A glutamate on a helix, with an aspartate next door and leucines close by, marked this site on the tail assembly chaperone from Bastillevirus. The binder was an antibody Fv. All structures and binding effects here were computed, and none was measured.

The target sequence, possibly one domain of the protein: MATNDEIILKLQKKIEDKEHNLSILKAGRVPTKTNCMFPWDGTTYNFNALSVGDLKLLKLRLHSLVLASEDLDMQDFFDIEIGGFPISRWICDLDIKIDEKQVLVEQKKLNEMKAQLDKMLSEDKKTELKLKEMAAWLE

The starting heavy and light chains: VH: EVQLVESGPSLVKPSQTLSLTCSVTGDSITSDYWNWIRKFPGNKLEFMGYISYKGKTYYKPSLKSRISITRDTSKNQYFLQLNSVTAEDTATYYCARSGIGEDTLFRVMDYWGQGTSVTVSS VL: DIQMTQTTSSLSASLGDGITISCRASQDIYNAINWYQQKPDGTVKLLIYYANKLYSGVPSRFSGSGSGTDYSLTISNLEQEDIATYFCQQANKLPLTFGGGTKLEIK

Structure prediction before any mutation:
């Protein structure tokens, strides 16, 4: 069984690791090249407004079309231009926006971990003060 | 978990056909994409082609006249045949799995066999 | 075919150092680039996929970056087990193509 001090140290390490990884994710991002307004099948998909789930579903559908085009020996679907950009660029910008939204998810998780650590440290400090009071009595 | 193992002859004479087998465990070859890649002396890698989960093939154009990739779904194996080999076909041959989409790593080779060395010499 | 160029064919570095391996594509590959490690025993493993995504089980000292035609693999805190040859591979167009490889040695 891990002691309370061992649990606090593990949580501190996890927080440090997540802060590091989140910093890398934020720093490694590149700007989109499209206007993120993907015109497809009579609809315009706004990458900035769509949920991460909808963006991932759209990406999967576009990849499935590439696979289907290859199975039928048709031209490379990635090279087809829509709205002035090849499908490859739209998929790349989809990924950029998916990652952008994922940063928000990871930040929320980090904030929750920090709140838990603060709670654990406060409880540990109360125990420490009680032991100091007892020691002062013995003097 | 997923394992790929190449097998076949280590020595092939010029003008003969090189025949290799990839045996797959931990996944079905009726899912994902199944590739052949070779590494030449000097560490140069070449993608040769694949057979898909549906049994459709793709061959690198420079090899298309000499290459055949087939499969046996009952044995969970796929095969490479390379006709009319020359010394330039001397390489280590790898089989590798690649995926079809976001969760399965589109055109990303996530599992490789250990490789089998093939020498083309008289 | 899309050519992938790794201009540095061999690198020598000390344990604990950081290194960066570059890969250039002959045209935009839209971040569809993967990085592989081949150990001296011949074992090949995926490290990074789609420019900057770390494959499951790969140490976080490996990272990828870049866009357009210029991409890099960075290895920090080099360890003895990192002695290997590193290859980039583009996934944007068939046929898939690899860089010429960069052999890393630890001095």
């Amino acid at each position: 069984m891990a002691t309370n001090d061992e649990i606090i140290l593990k949580l501190q390490k996890k927080i440090e690791d997540k802060e590091h990884n989140l910093s890398i994710l934020k720093a490694g991002r590149v700007p989109t090249k499209t206007n993120c307004m993907f015109p497809w099948d009579g609809t315009t998909y706004n990458f900035n407004a769509l949920s991460v789930g909808d963006l991932k579903l759209l990406k999967l559908r576009l990849h499935s079309l590439v696979l289907a085009s290859e199975d039928l020996d048709m031209q490379d679907f990635f090279d087809i231009e829509i709205g002035g950009f090849p499908i490859s660029r739209w998929i790349c910008d989809l990924d950029i926006k998916i990652d952008e939204k994922q940063v928000l998810v990871e930040q929320k998780k980090l904030n929750e971990m920090k709140a838990q650590l603060d709670k654990m440290l406060s409880e540990d400090k109360k125990t420490e003060l009680k032991l100091k009071e007892m020691a002062a009595w013995l003097e | 978990e997923v394992q790929l193992v190449e097998s076949g002859p280590s020595l092939v004479k010029p003008s003969q056909t090189l025949s290799l087998t990839c045996s797959v465990t931990g996944d079905s070859i009726t899912s994902d994409y199944w590739n052949w890649i070779r590494k030449f002396p000097g560490n140069k890698l070449e993608f040769m082609g694949y057979i898909s989960y549906k049994g459709k093939t793709y061959y690198k154009p420079s090899l298309k006249s000499r290459i055949s990739i087939t499969r046996d779904t009952s044995k969970n194996q796929y095969f490479l045949q390379l006709n009319s080999v020359t010394a330039e076909d001397t390489a280590t041959y790898y089989c590798a799995r690649s995926g079809i989409g976001e969760d399965t790593l589109f055109r990303v080779m996530d599992y490789w066999g250990q490789g089998t060395s093939v020498t083309v010499s008289s | 075919d899309i050519q992938m160029t790794q201009t540095t064919s061999s690198l020598s570095a000390s344990l604990g150092d950081g290194i960066t391996i570059s890969c250039r594509a002959s045209q935009d590959i839209y971040n569809a680039i993967n990085w592989y490690q081949q150990k001296p025993d011949g074992t090949v493993k995926l490290l990074i996929y789609y420019a900057n995504k770390l494959y499951s089980g790969v140490p976080s000292r490996f990272s990828g970056s870049g866009s357009g035609t210029d991409y890099s693999l960075t290895i920090s805190n080099l360890e003895q087990e990192d002695i290997a040859t590193y290859f980039c591979q583009q996934a944007n167009k068939l046929p898939l193509t690899f860089g010429g490889g960069t052999k890393l040695e630890i001095k």

Numbering runs sequentially along each chain. Binder residues are labelled heavy or light, and all others belong to the target. Each design was built on and compared with the baseline, meaning the best design up to that point.

The first design changed heavy lysine 56 to arginine, light tyrosine 30 to serine and light asparagine 31 to serine. The predicted binding verdict was strongly unfavorable, and the complex could not be modelled reliably. Light Tyr30 had rested against Pro86, Ser88 and Arg89, and light Asn31 against Cys92, while heavy Lys56 only grazed Asp71 and Asp73. Two small serines may have left the light chain too little contact surface.

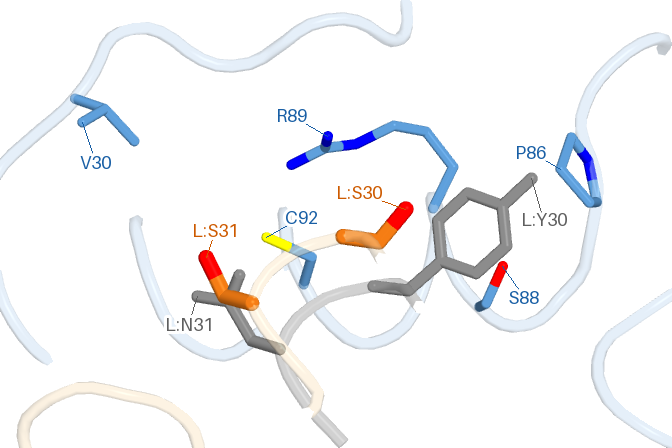
Light tyrosine 30 and asparagine 31 to serine near Pro86, Ser88, Arg89 and Cys92, with old side chains gray, new ones orange and target residues blue. Each close-up shows one of several predicted models, with close polar atoms joined by dashes; the discussion ignores those that don't recur across predictions.

If heavy tyrosine 33 were changed to phenylalanine, the next prediction said, binding would probably be untouched. Either ring lay against Leu67, so the hydroxyl seemed dispensable. Light Asn52 picked up a hydrogen bond to the Gly28 backbone without evident benefit, and the baseline stayed.

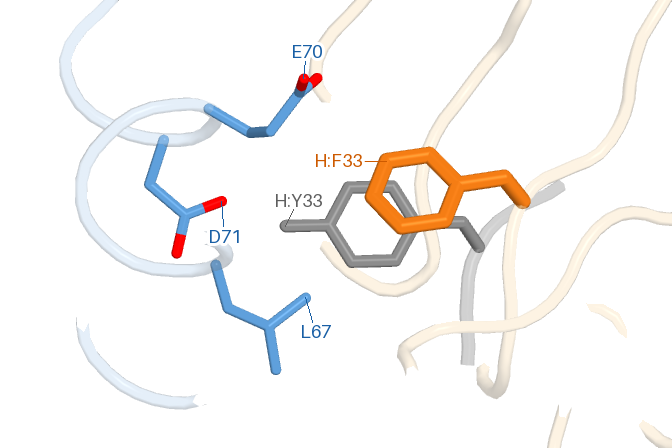
Heavy tyrosine 33 to phenylalanine, with Leu67, Glu70 and Asp71.

The computed verdict on heavy tyrosine 33 to methionine, heavy arginine 107 to serine and light asparagine 92 to phenylalanine was greatly reduced binding. No trustworthy pose emerged. The original residues had supplied, respectively, contact with Leu67, a salt bridge to Glu70 and a hydrogen bond to Ser88. Serine cannot replace that charge, though any of the edits could have contributed.

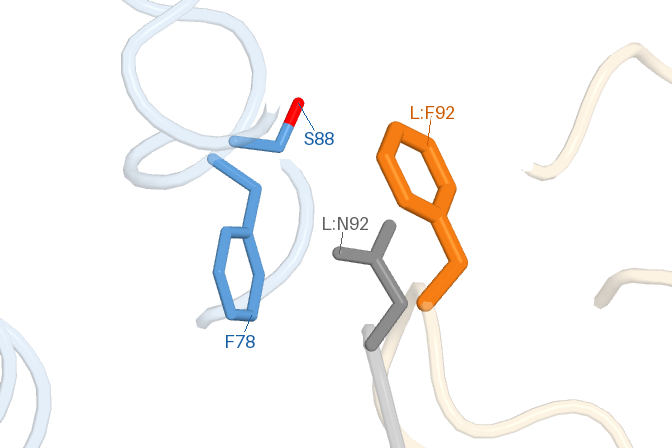
Light asparagine 92 to phenylalanine, with Phe78 and Ser88.

Changing light tyrosine 30 to glycine, light lysine 53 to arginine and light asparagine 92 to proline seemed to hurt predicted binding badly, leaving the placement uncertain. Arginine could in principle have kept the salt bridge from light Lys53 to Asp99. I would sooner suspect losing the ring at light 30 or the amide that bonded to Ser88, although neither edit was tested alone.

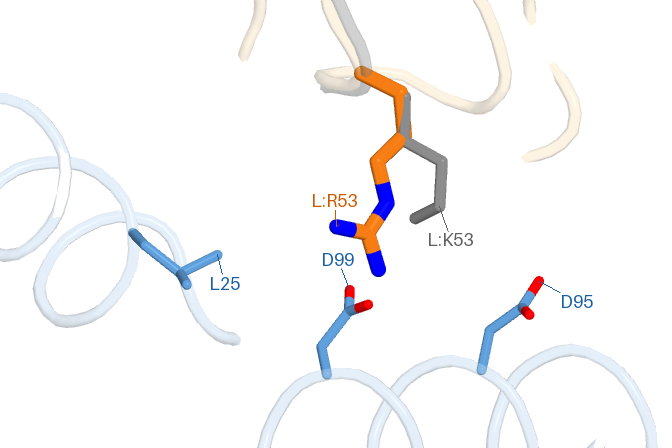
Light lysine 53 to arginine, laid onto the earlier design's pose, with Leu25, Asp95 and Asp99.

Looking at heavy lysine 54 to asparagine, heavy isoleucine 100 to arginine and light tyrosine 30 to glycine, the modelled verdict was strongly unfavorable, again without a dependable pose. Together the edits removed the lysine that paired with Asp71, put a charge where isoleucine had met hydrophobic Leu67, and took away the ring beside Pro86. Their effects could not be separated.

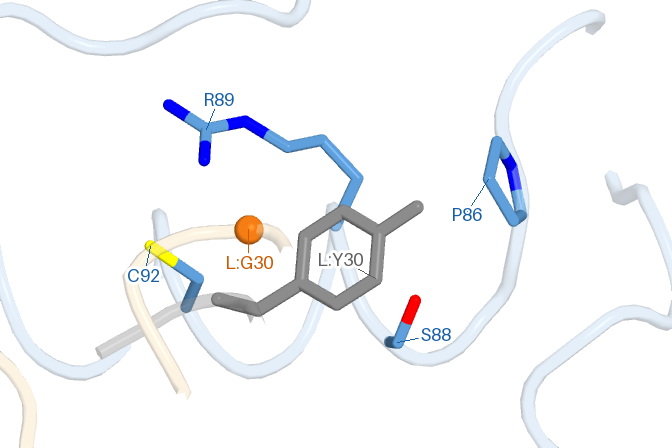
Light tyrosine 30 to glycine, with Pro86, Ser88, Arg89 and Cys92.

If light aspartate 28 were changed to tyrosine, binding would be expected to be severely compromised. This CDR-L1 aspartate had formed a salt bridge with Arg89, and with tyrosine there the Fv could not be placed convincingly. Since the edit stood alone, it suggested that a small acidic side chain suited this spot much better than a bulky neutral ring.

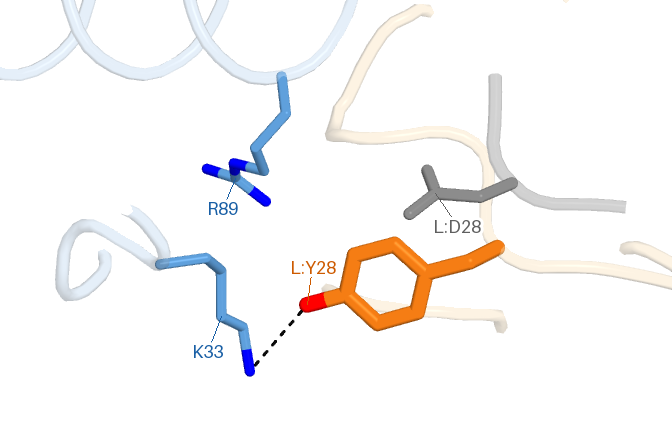
Light aspartate 28 to tyrosine, with Lys33 and Arg89.

The predicted verdict on heavy isoleucine 100 to leucine was improved binding, and it became the baseline. In this CDR-H3 position, isoleucine had lain against Leu67, whereas leucine also reached His63 and Val66. The pose shifted, bringing heavy Tyr33 against Glu70, and both heavy Leu105 and the heavy Asp103 backbone to Lys59. Heavy Tyr50 lost its hydrogen bond to Glu70, and heavy Phe106 left Val66 and Leu67. Moving the side chain's branch one carbon outward apparently let the loop sit better along the helix.

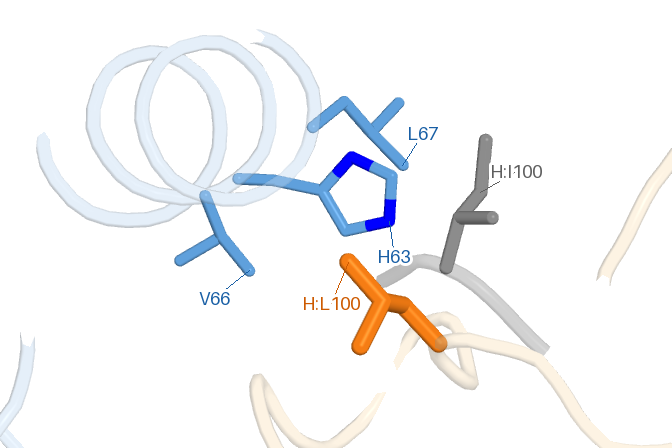
Heavy isoleucine 100 to leucine, with the old binder laid onto the new pose beside His63, Val66 and Leu67.

Changing heavy tyrosine 33 to lysine, heavy tyrosine 53 to lysine and heavy lysine 56 to phenylalanine seemed to help in the prediction, and all three were carried forward. Heavy Lys33 gave up the ring's contact with Leu67 but made a salt bridge to Glu70. Heavy Lys53, replacing a tyrosine that had hardly reached the target, took over the Asp71 salt bridge from heavy Lys54. Heavy Phe56 leaned on Asp73, where lysine had formed a salt bridge while also touching Glu70 and Asp71.

Elsewhere, backbone hydrogen bonds appeared from heavy Thr57 to Gln75 and from heavy Gly101 to His63, while heavy Leu100 slipped off Val66. Better placement of positive charge against the acidic patch was a plausible explanation, but the credit belonged to the set.

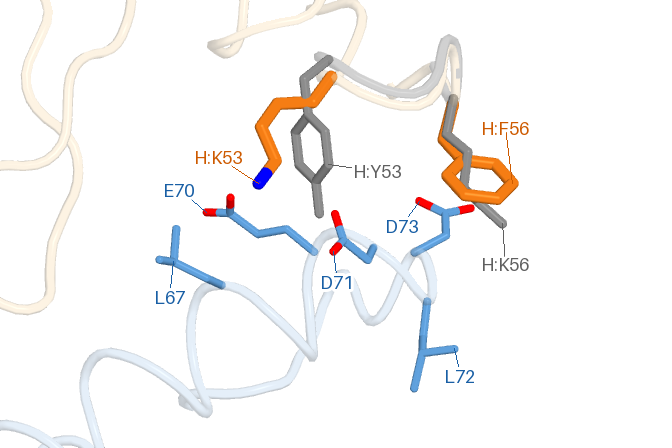
Heavy lysine 56 to phenylalanine and tyrosine 53 to lysine, with the old binder laid onto the new pose near Leu67, Glu70, Asp71 and Asp73.

Looking at heavy glycine 101 to aspartate, the computed verdict was strongly unfavorable. The backbone hydrogen bond to His63 vanished, and aspartate found no lasting partner. Heavy Leu100 also lost His63, and heavy Leu105 lost Leu62 and Ile91. Another acid just ahead of heavy Glu102 and Asp103 may have disturbed the loop's fit.

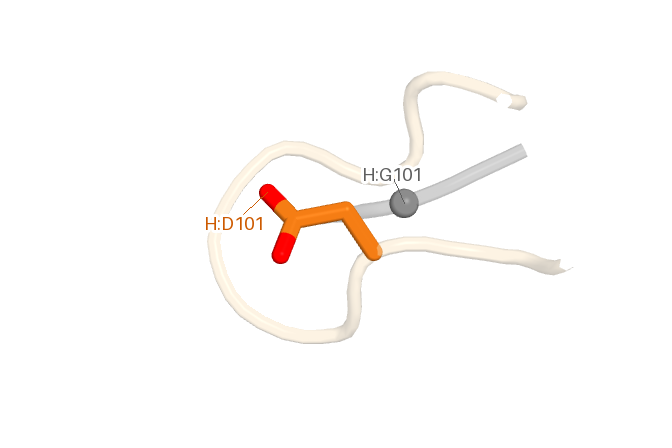
Heavy glycine 101 to aspartate, with no target residue close enough to draw.

If heavy threonine 104 were changed to arginine, light tyrosine 30 to asparagine and light leucine 94 to glutamate, predicted binding would be compromised. Heavy Arg104 engaged His63, which threonine had only brushed, and light Asn30 hydrogen bonded to Ser88 and Arg89 but missed Pro86. Light Glu94 kept little of leucine's contact with Gln75. The heavy Lys53 salt bridge and the heavy Thr57 hydrogen bond also disappeared, so the new bonds apparently did not cover the losses.

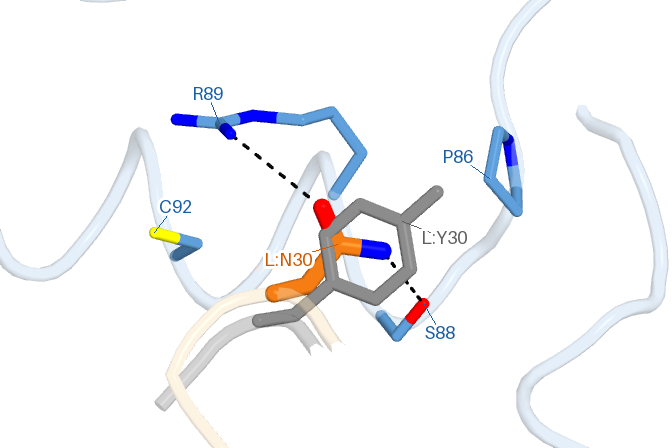
Light tyrosine 30 to asparagine, with Pro86, Ser88, Arg89 and Cys92.

The modelled verdict on heavy glutamate 102 to aspartate, light tyrosine 50 to serine and light lysine 93 to asparagine was essentially unchanged binding, so the baseline stood. Either acid at heavy 102 merely skimmed His63. Light Ser50 lost tyrosine's hydrogen bond and packing with Asp95, and light Asn93 swapped a salt bridge with Asp79 for a hydrogen bond. Those light chain contacts therefore looked negotiable, at least in this combination.

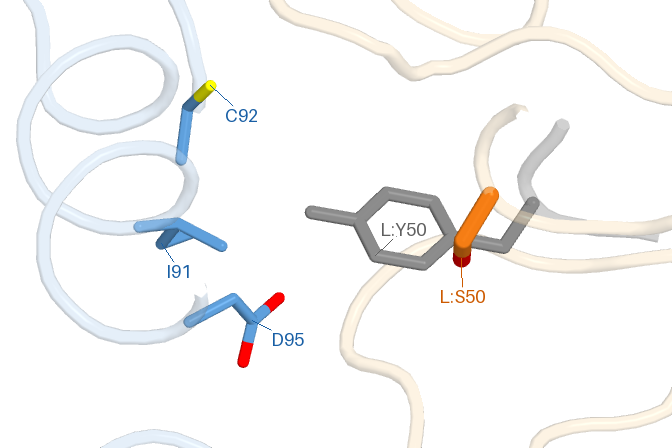
Light tyrosine 50 to serine, with Ile91, Cys92 and Asp95.

The heavy aspartate 103 to glutamine change seemed to hurt predicted binding severely. Aspartate had bonded to Lys59 through its backbone, but glutamine held no stable contact. Heavy Glu102 paired with Lys59 instead, while heavy Leu100 lost His63 and Leu67, and heavy Lys53 lost its salt bridge. Even with a backbone contact, the side chain evidently mattered, perhaps by shaping the loop.

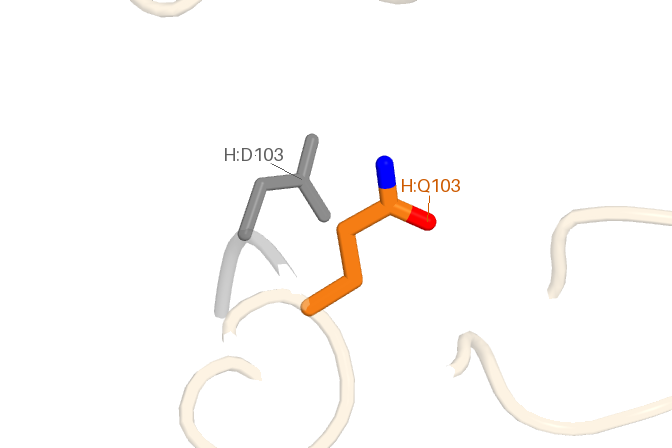
Heavy aspartate 103 to glutamine, with no target residue near enough to show.

Looking at heavy glycine 101 to aspartate, heavy arginine 107 to tyrosine and light tyrosine 30 to phenylalanine, the predicted verdict was strongly unfavorable. Heavy Asp101 again lost the bond to His63, and heavy Tyr107 offered Glu70 a hydrogen bond in place of a salt bridge. Light Phe30 preserved the contacts with Pro86, Ser88 and Arg89. The aspartate had caused a large drop alone, so this said little against the other edits.

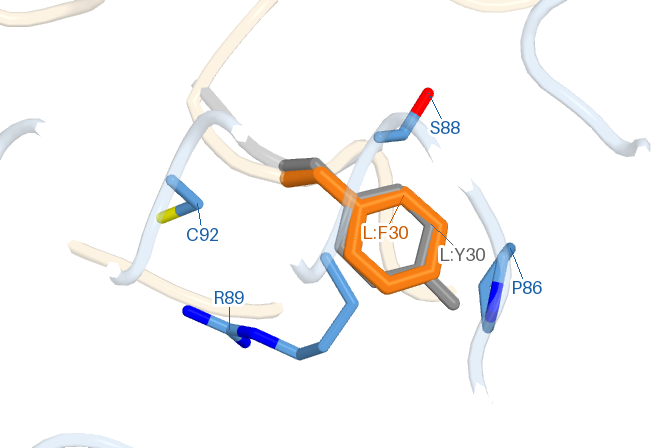
Light tyrosine 30 to phenylalanine, with Pro86, Ser88, Arg89 and Cys92.

If heavy glycine 101 were changed to proline, heavy phenylalanine 106 to tyrosine and light asparagine 92 to valine, binding would be expected to improve, and this design became the baseline. Heavy Pro101 kept the backbone bond to His63 and may have stiffened the loop, so glycine was not required. Heavy Tyr106 stayed against Phe78, left Ile91 and hydrogen bonded to Ser88. That replaced the bond from light Asn92, whose valine successor made only marginal contact. Light Asp28 also regained its salt bridge with Arg89, which had lapsed along the way. No single edit could claim the gain.

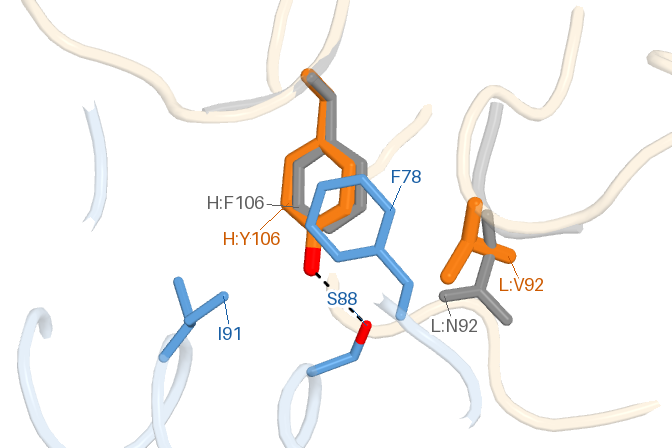
Heavy phenylalanine 106 to tyrosine and light asparagine 92 to valine, with Phe78, Ser88 and Ile91.

The computed verdict on heavy lysine 54 to asparagine was much the same binding, and the edit was not kept. Lysine had rested against Asp71, while asparagine scarcely reached it or Glu70. With heavy Lys53 supplying the salt bridge, this neighboring charge was probably spare.

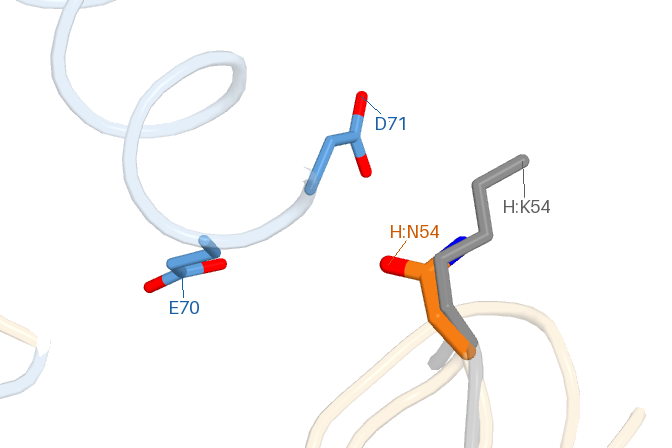
Heavy lysine 54 to asparagine, with Glu70 and Asp71.

The heavy tyrosine 58 to glutamine change seemed to do nothing much to predicted binding, and the baseline stayed. Both side chains lay against Gln75. Heavy Tyr50 gained a hydrogen bond to that residue as heavy Thr57 and light Leu94 lost their contacts with it, which may have been a roughly even trade.

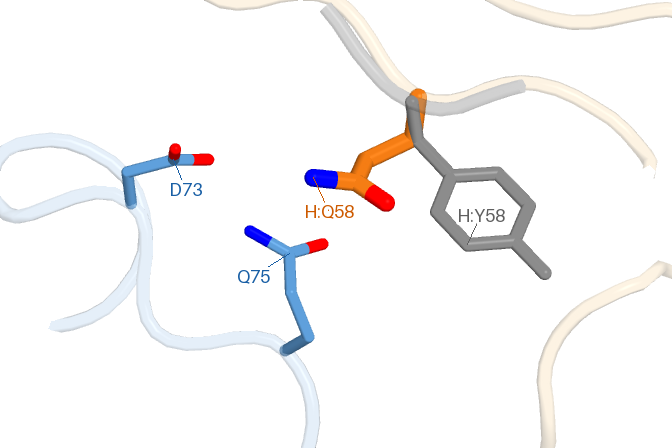
Heavy tyrosine 58 to glutamine, with Asp73 and Gln75.

The best design overall carried heavy Lys33, Lys53, Phe56, Leu100, Pro101 and Tyr106, plus light Val92. It was predicted to bind far better than the start, with a confidently modelled interface.

Its sequences were: VH: EVQLVESGPSLVKPSQTLSLTCSVTGDSITSDKWNWIRKFPGNKLEFMGYISKKGFTYYKPSLKSRISITRDTSKNQYFLQLNSVTAEDTATYYCARSGLPEDTLYRVMDYWGQGTSVTVSS VL: DIQMTQTTSSLSASLGDGITISCRASQDIYNAINWYQQKPDGTVKLLIYYANKLYSGVPSRFSGSGSGTDYSLTISNLEQEDIATYFCQQAVKLPLTFGGGTKLEIK

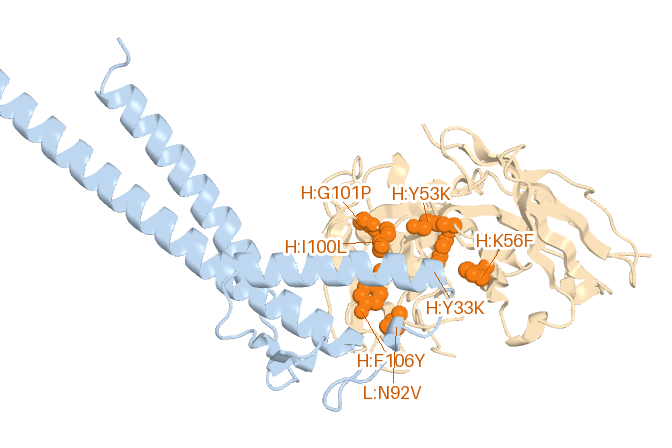
The whole final complex, with the target pale blue, the binder pale orange and side chains that differ from the start as orange spheres.

For this target, the predictions favored a hydrophobic CDR-H3 contact flanked by matched charges. Heavy Leu100 covered His63 and Leu67, and heavy Leu105 lay among Lys59, Leu62, His63, Val66, Phe78 and Ile91. Heavy Pro101 and Asp103 held backbone bonds to His63 and Lys59, and heavy Tyr106 offered a ring to Phe78 and a hydroxyl to Ser88. The favored charges were positive at heavy 33 and 107 for Glu70 and at heavy 53 for Asp71, and negative at light 28 for Arg89. An aromatic at light 30 looked worth keeping, though that position was never edited alone.

The clearest things to avoid, each a large predicted loss by itself, were tyrosine at light 28, aspartate at heavy 101 and glutamine at heavy 103. Heavy 54 and 58 appeared more forgiving, as did light 50 and 93 when changed together.